# Mutating a minibinder against a bacterial protein tyrosine phosphatase

The surface covered by this binder combines a glycine-rich loop bearing a tryptophan, a neighboring pair of tyrosines, and a patch of mixed hydrophobic and charged side chains. It belongs to a protein tyrosine phosphatase from the Terrabacteria group.

Target sequence: MSAPTPITVLFVCMGNICRSPMAEAVFRHLVQEAGLADRIVIDSAGTGGWHAGEPPHRGTLAVLQRHGISADGQVARQITKADFANFTYIVAMDADNLRDLRMHDPRGCRTRLLLDYAPTTRTREVPDPYYSGGFDEVYALVTAGCQGLLAEIRREHGF

Starting 64-residue minibinder: RPKINAFQATFNVLPARKLFRMIKDGRGNENAVRDLFDVLEQLIESGFTETALAVIEEMRRELQ

Computed backbone of the complex, before any changes:
């Protein structure tokens, strides 16, 4: 028997400790609830590398815990050249992330803002709670974006 | 902190510029200052000292 080729999703923010690990955990949770865990591969990375090796930020872990969502095993890492070959969906948290990704993407990968998948939100960008706080607001935005992303993947791939 | 390669070093330059602008515009905090030092240190520790110095020189010019 052969396994179908998985759909691959990478969430990206600057440090990979607040927004993108939250998005990874939320999206993994939604994918598991939808019964799609064996079809969708999920990861996250940072545009910067100085937090590599760190767990998600305490604020991210706290909000995920309140919602019963696991971030077990998540460790920050910096994006690599291989990520642009290995991931079909590359999802940026804000416009700076998107610009940085597109500047270095030689393949023209599908790179979009998370909130492009949630057009009813009032903002196009997920704010960085590392500098301003507001982890609950970030969680709400991230969840809306992840729900829309999953819906788009399901439509596009016939799930 | 793991060493980075040349591809990753070019990525580190972009967050460094963003962090500096946040601090200069009064939108930064102690974490932004710490991160700016951390990104520059990672460049140097990984062998990209010329890159780190170019970023520092850019920042000096923007302060004048």
């Amino acid at each position: 028997m052969s396994a179908p080729t998985p759909i691959t999703v990478l969430f990206v923010c600057m440090g990979n400790i607040c927004r993108s690990p939250m998005a990874e955990a939320v999206f993994r949770h939604l994918v598991q609830e939808a019964g799609l865990a064996d079809r969708i591969v999920i990861d996250s990375a940072g545009t910067g590398g100085w937090h590599a090796g760190e767990p998600p930020h305490r604020g991210t872990l706290a909000v995920l815990q309140r919602h019963g969502i696991s971030a077990d095993g998540q460790v920050a890492r910096q994006i690599t050249k291989a990520d642009f070959a290995n991931f079909t969906y590359i999802v940026a948290m804000d416009a700076d992330n998107l610009r940085d990704l597109r500047m270095h993407d030689p393949r023209g990968c599908r790179t979009r803002l998370l909130l492009d998948y949630a057009p009813t939100t009032r903002t196009r960008e997920v704010p960085d709670p590392y500098y301003s706080g507001g982890f609950d607001e970030v969680y709400a935005l991230v969840t809306a974006g992840c729900q829309g992303l999953l819906a788009e993947i399901r439509r596009e791939h016939g799930f | 902190r793991p060493k980075i390669n040349a591809f990753q070093a070019t990525f580190n330059v972009l967050p460094a510029r963003k962090l500096f602008r946040m601090i200069k515009d009064g939108r930064g905090n102690e974490n932004a200052v710490r991160d700016l030092f951390d990104v520059l240190e990672q460049l140097i520790e990984s062998g990209f000292t010329e890159t780190a110095l170019a970023v520092i020189e850019e920042m000096r010019r923007e302060l004048q």

The binder's first helix runs from target Phe84 and His104 past the loop spanning Thr47 to Ala52. Its second helix lies against target Trp50, Tyr130 and Tyr131.

Each variant is made from the best design so far, the incumbent, and compared with it. All structures and effects on binding are computed estimates, untested by experiment.

## N12W

N12W is predicted to reduce affinity sharply from the starting design, which remains the incumbent. Binder Asn12 hydrogen-bonds to target Gln78 and the backbone of Gly49. The tryptophan variant cannot be placed reliably on the target, so its contacts are unknown. A plausible inference is that the bulky, rigid indole fits poorly beside this loop.

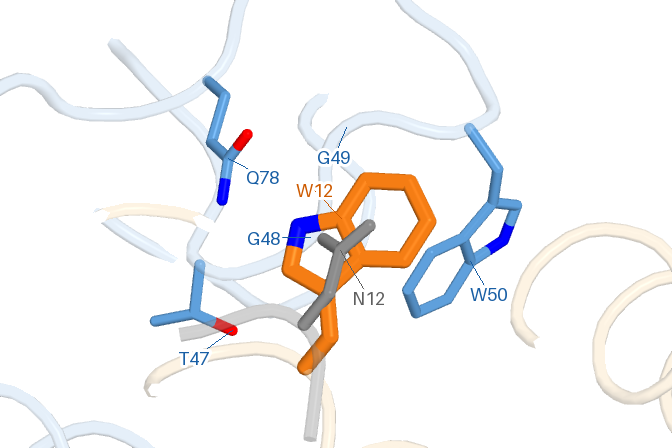
N12W beside target Gly49, Trp50 and Gln78, with the old side chain gray, the new one orange and target residues blue. Dashes in these pictures mark polar contacts in a single prediction; the description keeps to bonds found in a majority of the models.

## M22V and A32V

Together, M22V and A32V weaken the modeled interaction and are dropped. Both binder positions touch target Tyr131 before and after, but binder Asp35 loses its hydrogen bond to that tyrosine. The branched valines may shift how the ring sits, though neither can be blamed individually.

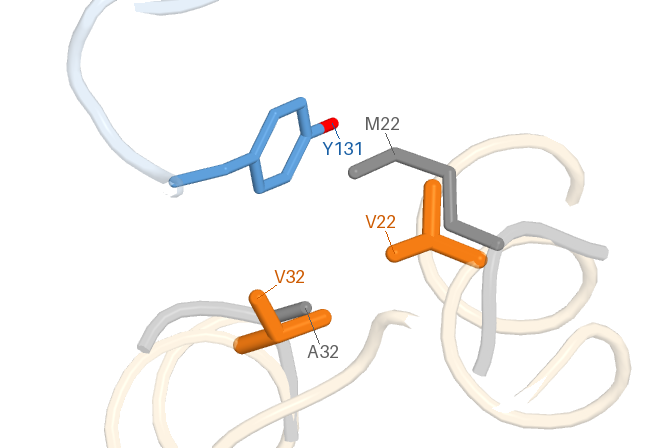
M22V and A32V around target Tyr131.

## Q8N

In predicted binding, Q8N is a step backward, so Gln8 stays. Either binder residue rests against target Gln78, makes a backbone hydrogen bond with it, and bonds to the backbone of Ile79. The shorter asparagine might reach less comfortably, but the contacts themselves do not explain the loss.

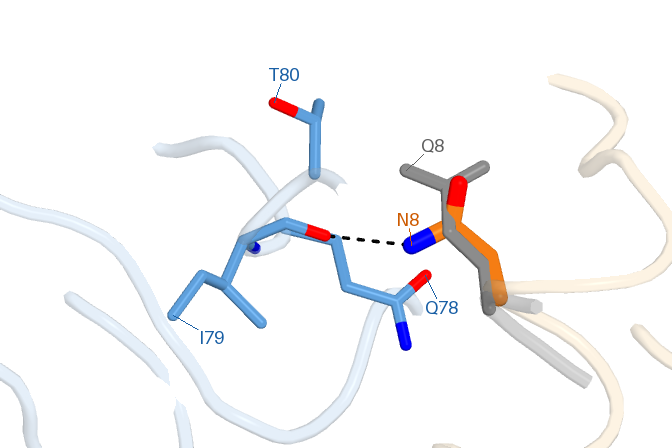
Q8N beside target Gln78, Ile79 and Thr80.

## T10G

With T10G, computed affinity is roughly retained, and the incumbent stands. Binder position 10 only grazes target His104 as either threonine or glycine, so there seems to be little contact to lose.

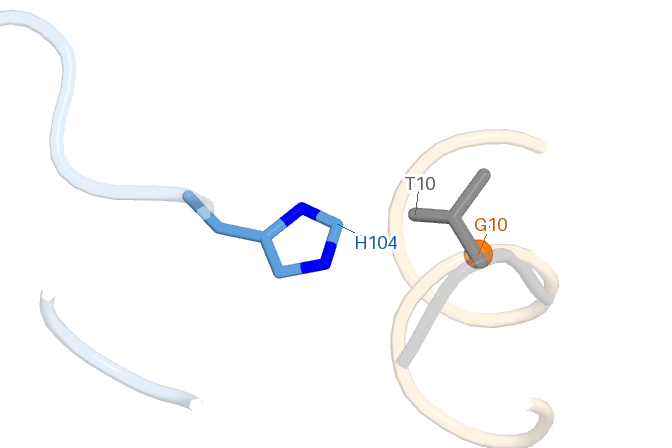
T10G near target His104.

## N12Q

Relative to the incumbent, N12Q makes the predicted interaction stronger and is carried forward. Binder Gln12 keeps the hydrogen bond to the backbone of target Gly49 but loses the one to Gln78, so no added contact accounts for the gain. Its extra methylene may let the amide meet the loop in a more relaxed geometry.

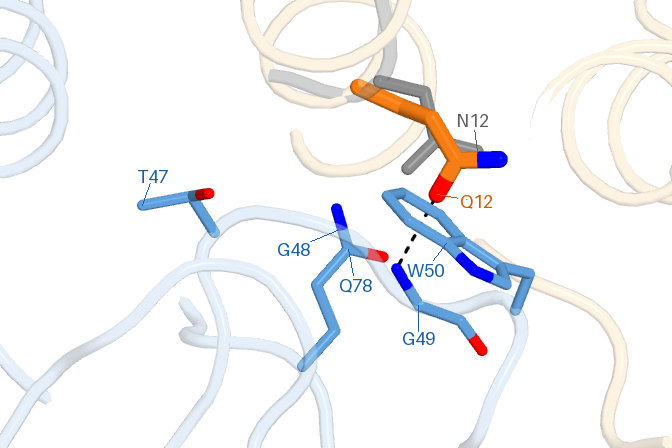
N12Q beside target Gly49, Trp50 and Gln78.

## V39A

For modeled binding, V39A is an improvement, and it joins N12Q in the incumbent. Alanine still touches target Trp50, as valine does. Binder Gln12 now also reaches Trp50, while binder Lys18 gains contact with target Met14 and is no longer close to the positive target Arg19. Trimming the side chain probably lets the binder settle better around the tryptophan.

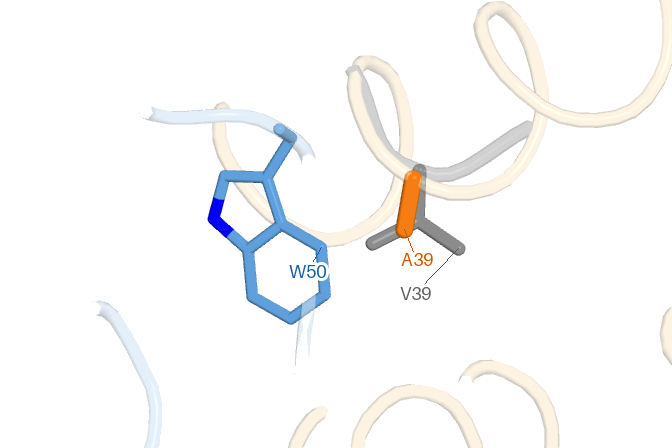
V39A against target Trp50.

## A32G

Predicted affinity stays about level with A32G, which is not adopted. Binder Ala32 lies against target Tyr131, whereas glycine scarcely reaches it. The methyl group apparently contributes little.

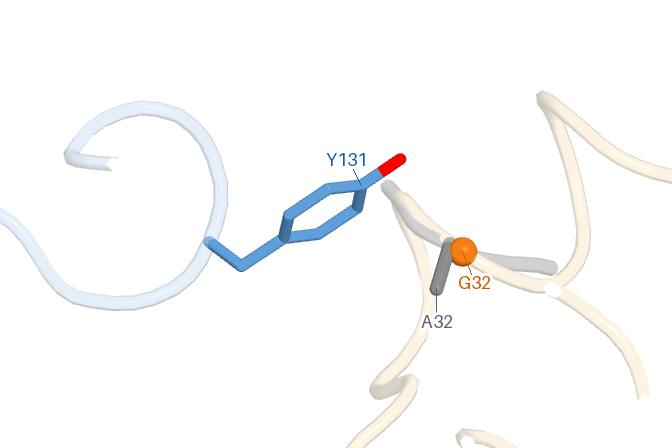
A32G near target Tyr131.

## D38K

D38K makes the computed interaction neither clearly stronger nor weaker, and Asp38 remains. Both binder side chains lean on target Trp50. Tolerance of a charge reversal suggests that this contact depends little on the charged tip.

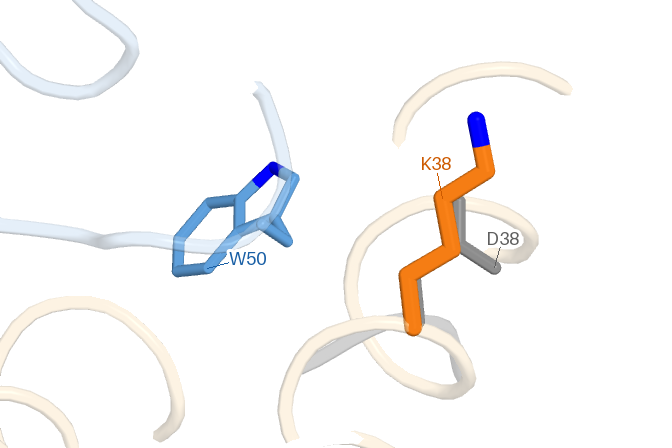
D38K beside target Trp50.

## A39E

In terms of predicted binding, A39E is a large step backward and is discarded. Binder Glu39 still contacts target Trp50, and binder Gln12 even gains a hydrogen bond to target Gln78. Since alanine outperforms both valine and glutamate, space here is probably limited. Glutamate may also pay for shedding water from its charge beside the ring.

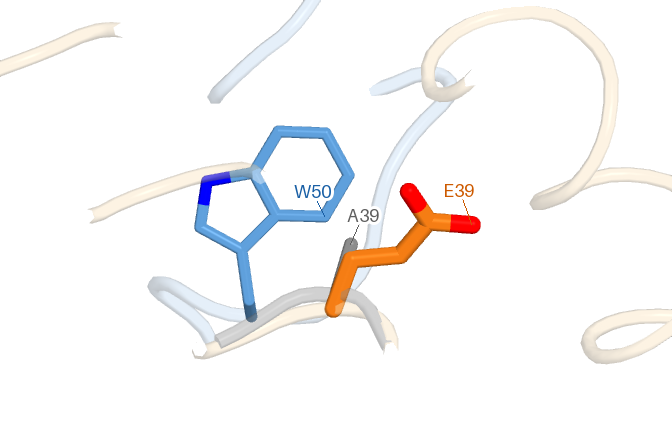
A39E against target Trp50.

## Q12Y

With Q12Y, modeled affinity falls far below that of the incumbent, which keeps Gln12. Tyrosine preserves the bond to the target Gly49 backbone and the Trp50 contact, and adds contacts with Gly48 and Gln78. New hydrogen bonds also link binder Thr10 to target His104 and binder Asp35 to target His51. However, binder Pro15 loses contact with target Thr47 and Trp50. The ring may wedge the helix away from the loop, a cost that the extra contacts do not repay.

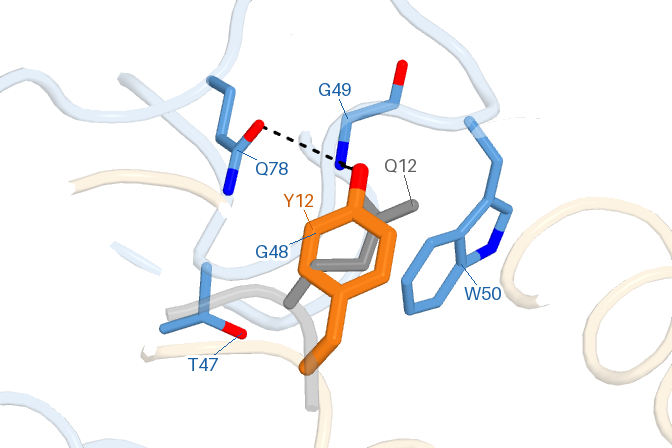
Q12Y among target Gly48, Gly49, Trp50 and Gln78.

## R1K

R1K leaves the predicted interaction about as strong as before and is not taken up. At the binder's N-terminus, arginine and lysine both lie against target Trp50, as might be expected of two long, positive side chains.

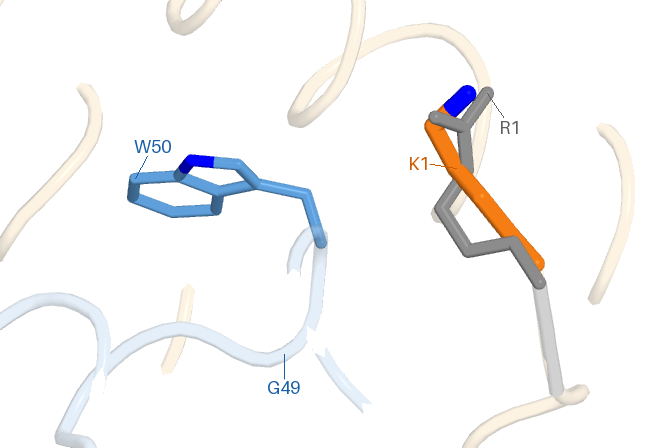
R1K near target Gly49 and Trp50.

## F11W and L14T

For computed binding, F11W with L14T is a major setback, and neither is kept. Binder Trp11 occupies the same pocket as Phe11, formed by target Thr47, Ile79, Phe84, Asp100, Leu101 and His104. Binder Thr14 retains leucine's contact with target Asp100 but loses Met103.

Nearby, binder Phe7 loses contact with target His104, and binder Gln8 loses its bond to the target Ile79 backbone. An oversized ring displacing the helix would explain this, but the two mutations are not tested separately.

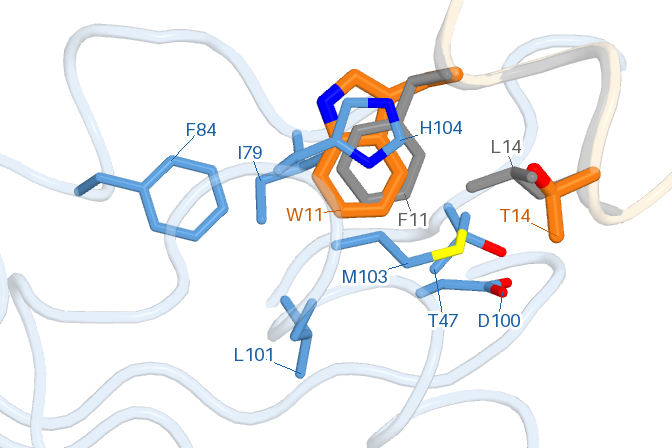
F11W and L14T facing target Ile79, Phe84, Asp100, Met103 and His104.

## N31A

Expected affinity is essentially retained with N31A, so the incumbent is unchanged. Binder Asn31 touches target Tyr130, and alanine does too, suggesting that the amide is dispensable.

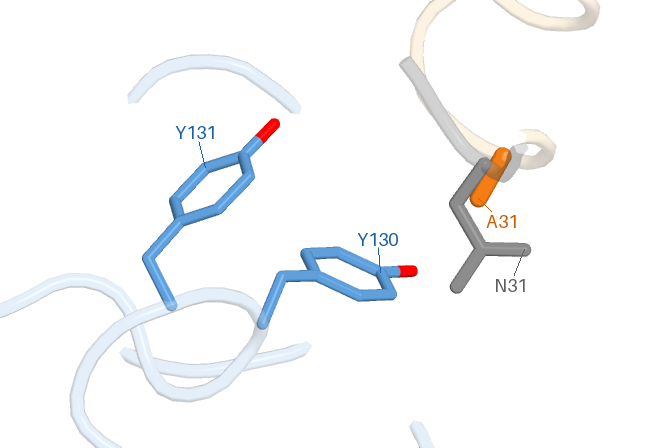
N31A beside target Tyr130 and Tyr131.

## Q12H

Compared with the incumbent, Q12H makes the modeled interaction weaker and is set aside. Histidine keeps glutamine's bond to the target Gly49 backbone and its Trp50 contact, and also presses against Gly49. Every ring tried at binder position 12 fares worse than the amide it replaces, which suggests that this loop favors a slim, flexible hydrogen-bonding partner.

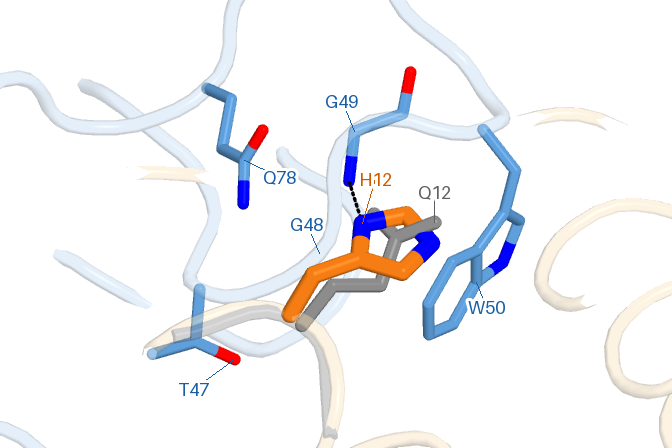
Q12H beside target Gly49, Trp50 and Gln78.

## N31V

In predicted binding, N31V is neither a gain nor a loss, and Asn31 stays. Valine keeps the contact with target Tyr130 and adds Tyr131, while binder Lys18 comes near the like-charged target Arg19. These effects may cancel or may simply be small, as the tolerance of alanine here also suggests.

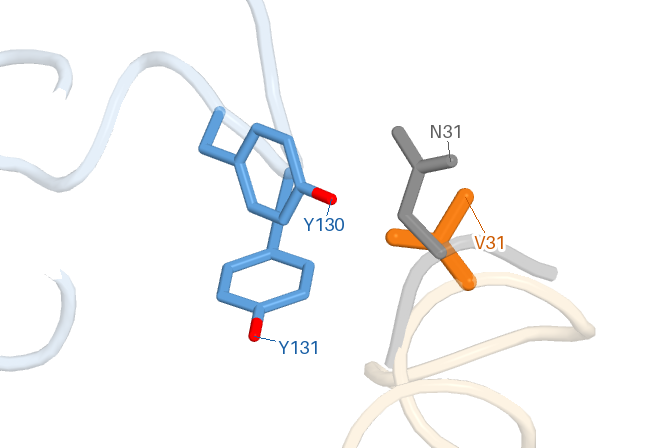
N31V beside target Tyr130 and Tyr131.

## I4D

Computed affinity diminishes with I4D, which is rejected. Binder Ile4 only brushes target Gln78, whereas aspartate lightly touches target Thr80, Lys81 and Ala82. Binder Pro2 also loses its contact with target Ala52. The N-terminal loop appears to move, which may be how a residue with so little direct contact matters.

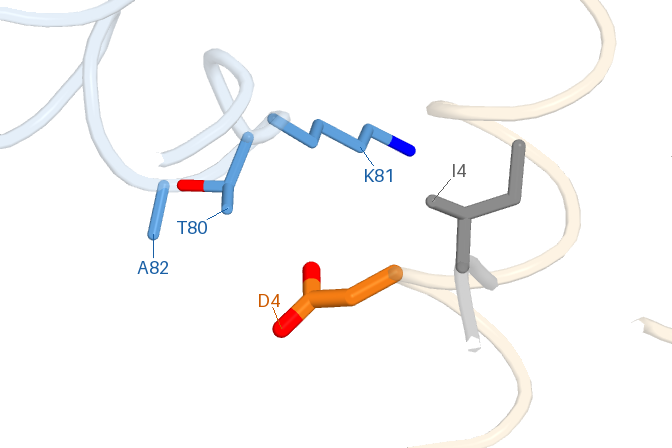
I4D near target Thr80, Lys81 and Ala82, with the old binder laid onto the new pose.

## F11L and P15D

Together, F11L and P15D strengthen the predicted interaction, and both enter the incumbent. Of the pocket contacts made by binder Phe11, leucine keeps only target Asp100. Binder Asp15 preserves proline's contacts with target Met14, Thr47 and Trp50, and adds hydrogen bonds to Thr47 and the Gly48 backbone, despite lying near the negative Asp100. Elsewhere, binder Phe7 gains target Ile79, binder Asp35 bonds to target His51, and binder Leu14 loses target Met103.

A carboxylate suits a loop offering hydroxyl and backbone donors, and removing proline may relax the helix. Leucine could help by making room, or could be a cost that aspartate outweighs, so the credit belongs to the pair.

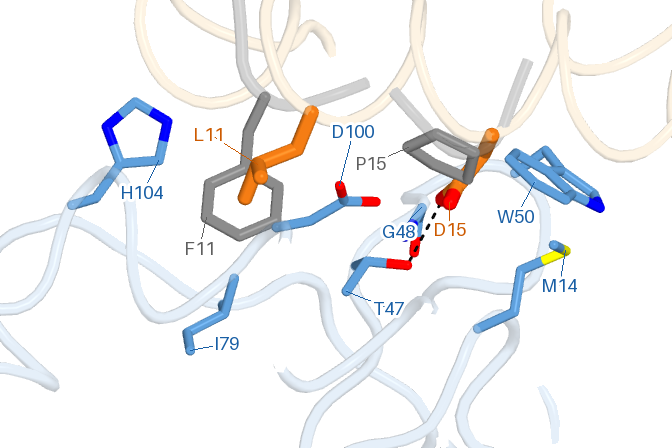
F11L and P15D among target Met14, Thr47, Gly48, Trp50 and Asp100.

## Q8A and K18E

In terms of modeled binding, Q8A with K18E is a step backward, and the incumbent holds. Binder Ala8 keeps the interactions with target Gln78 but loses the bond to the Ile79 backbone, and binder Phe7 also loses Ile79. Binder Lys18 touches target Met14 and Asp96 and forms a salt bridge with Asp100, although it lies near the positive Arg99. Glutamate instead pairs with Arg99, loses Met14, and sits close to both aspartates.

A new hydrogen bond from binder Thr10 to target His104 evidently does not compensate. Charge repulsion, the lost glutamine bond, or both could be responsible.

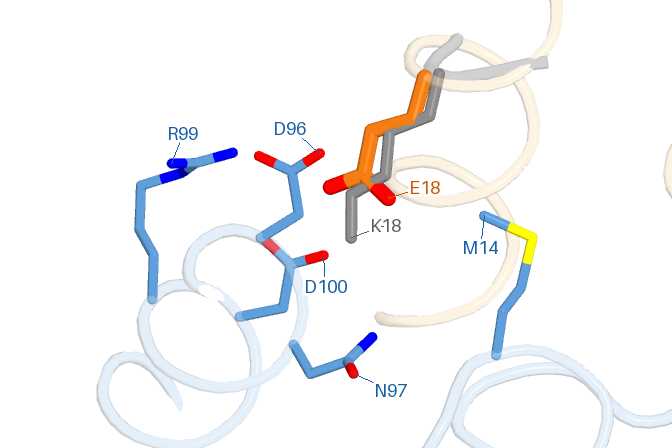
K18E among target Met14, Asp96, Arg99 and Asp100.

## The final design

The best design overall carries F11L, N12Q, P15D and V39A. It is predicted to bind far better than the starting design, and its interface is modeled with confidence.

Final sequence: RPKINAFQATLQVLDARKLFRMIKDGRGNENAVRDLFDALEQLIESGFTETALAVIEEMRRELQ

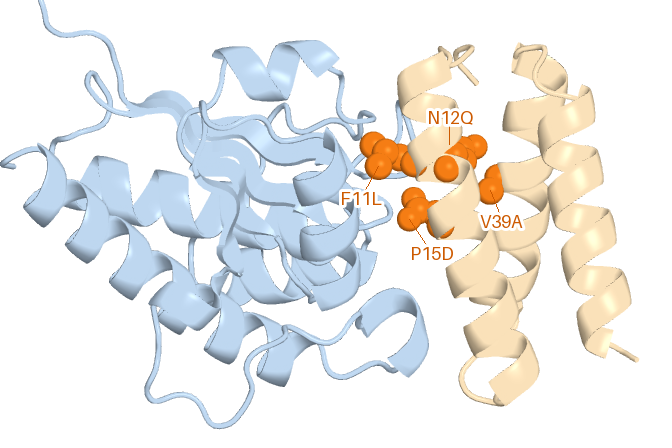
The final complex, with the target pale blue, the binder pale orange and side chains that differ from the start as orange spheres.

## What this target wants from a binder

The predictions favor compact polar groups against the target's Thr47 to Gly49 loop. Glutamine is the best residue tried at binder position 12, and aspartate at 15 is favored in combination with leucine at 11. Beside target Trp50, they favor a small alanine at binder position 39.

In the final model, binder Phe7 covers the patch around target Ile79 and Phe84, binder Leu19 contacts target Met14, Trp50 and Tyr131, and binder Asp35 and Gln42 hydrogen-bond to the Trp50 loop. These binder residues are never varied, so their preferences remain open. Binder position 8 does better with glutamine than asparagine, and Lys18 is reasonable to keep near the target's aspartates. Binder positions 1, 10, 31 and 38 tolerate the substitutions tried, and position 32 tolerates glycine.

The predictions disfavor rings at binder position 12, glutamate at 39 and aspartate at 4, along with the pairs M22V/A32V, F11W/L14T and Q8A/K18E. On this surface, they appear to reward side chains that fit the loop more than bulk that merely adds contacts.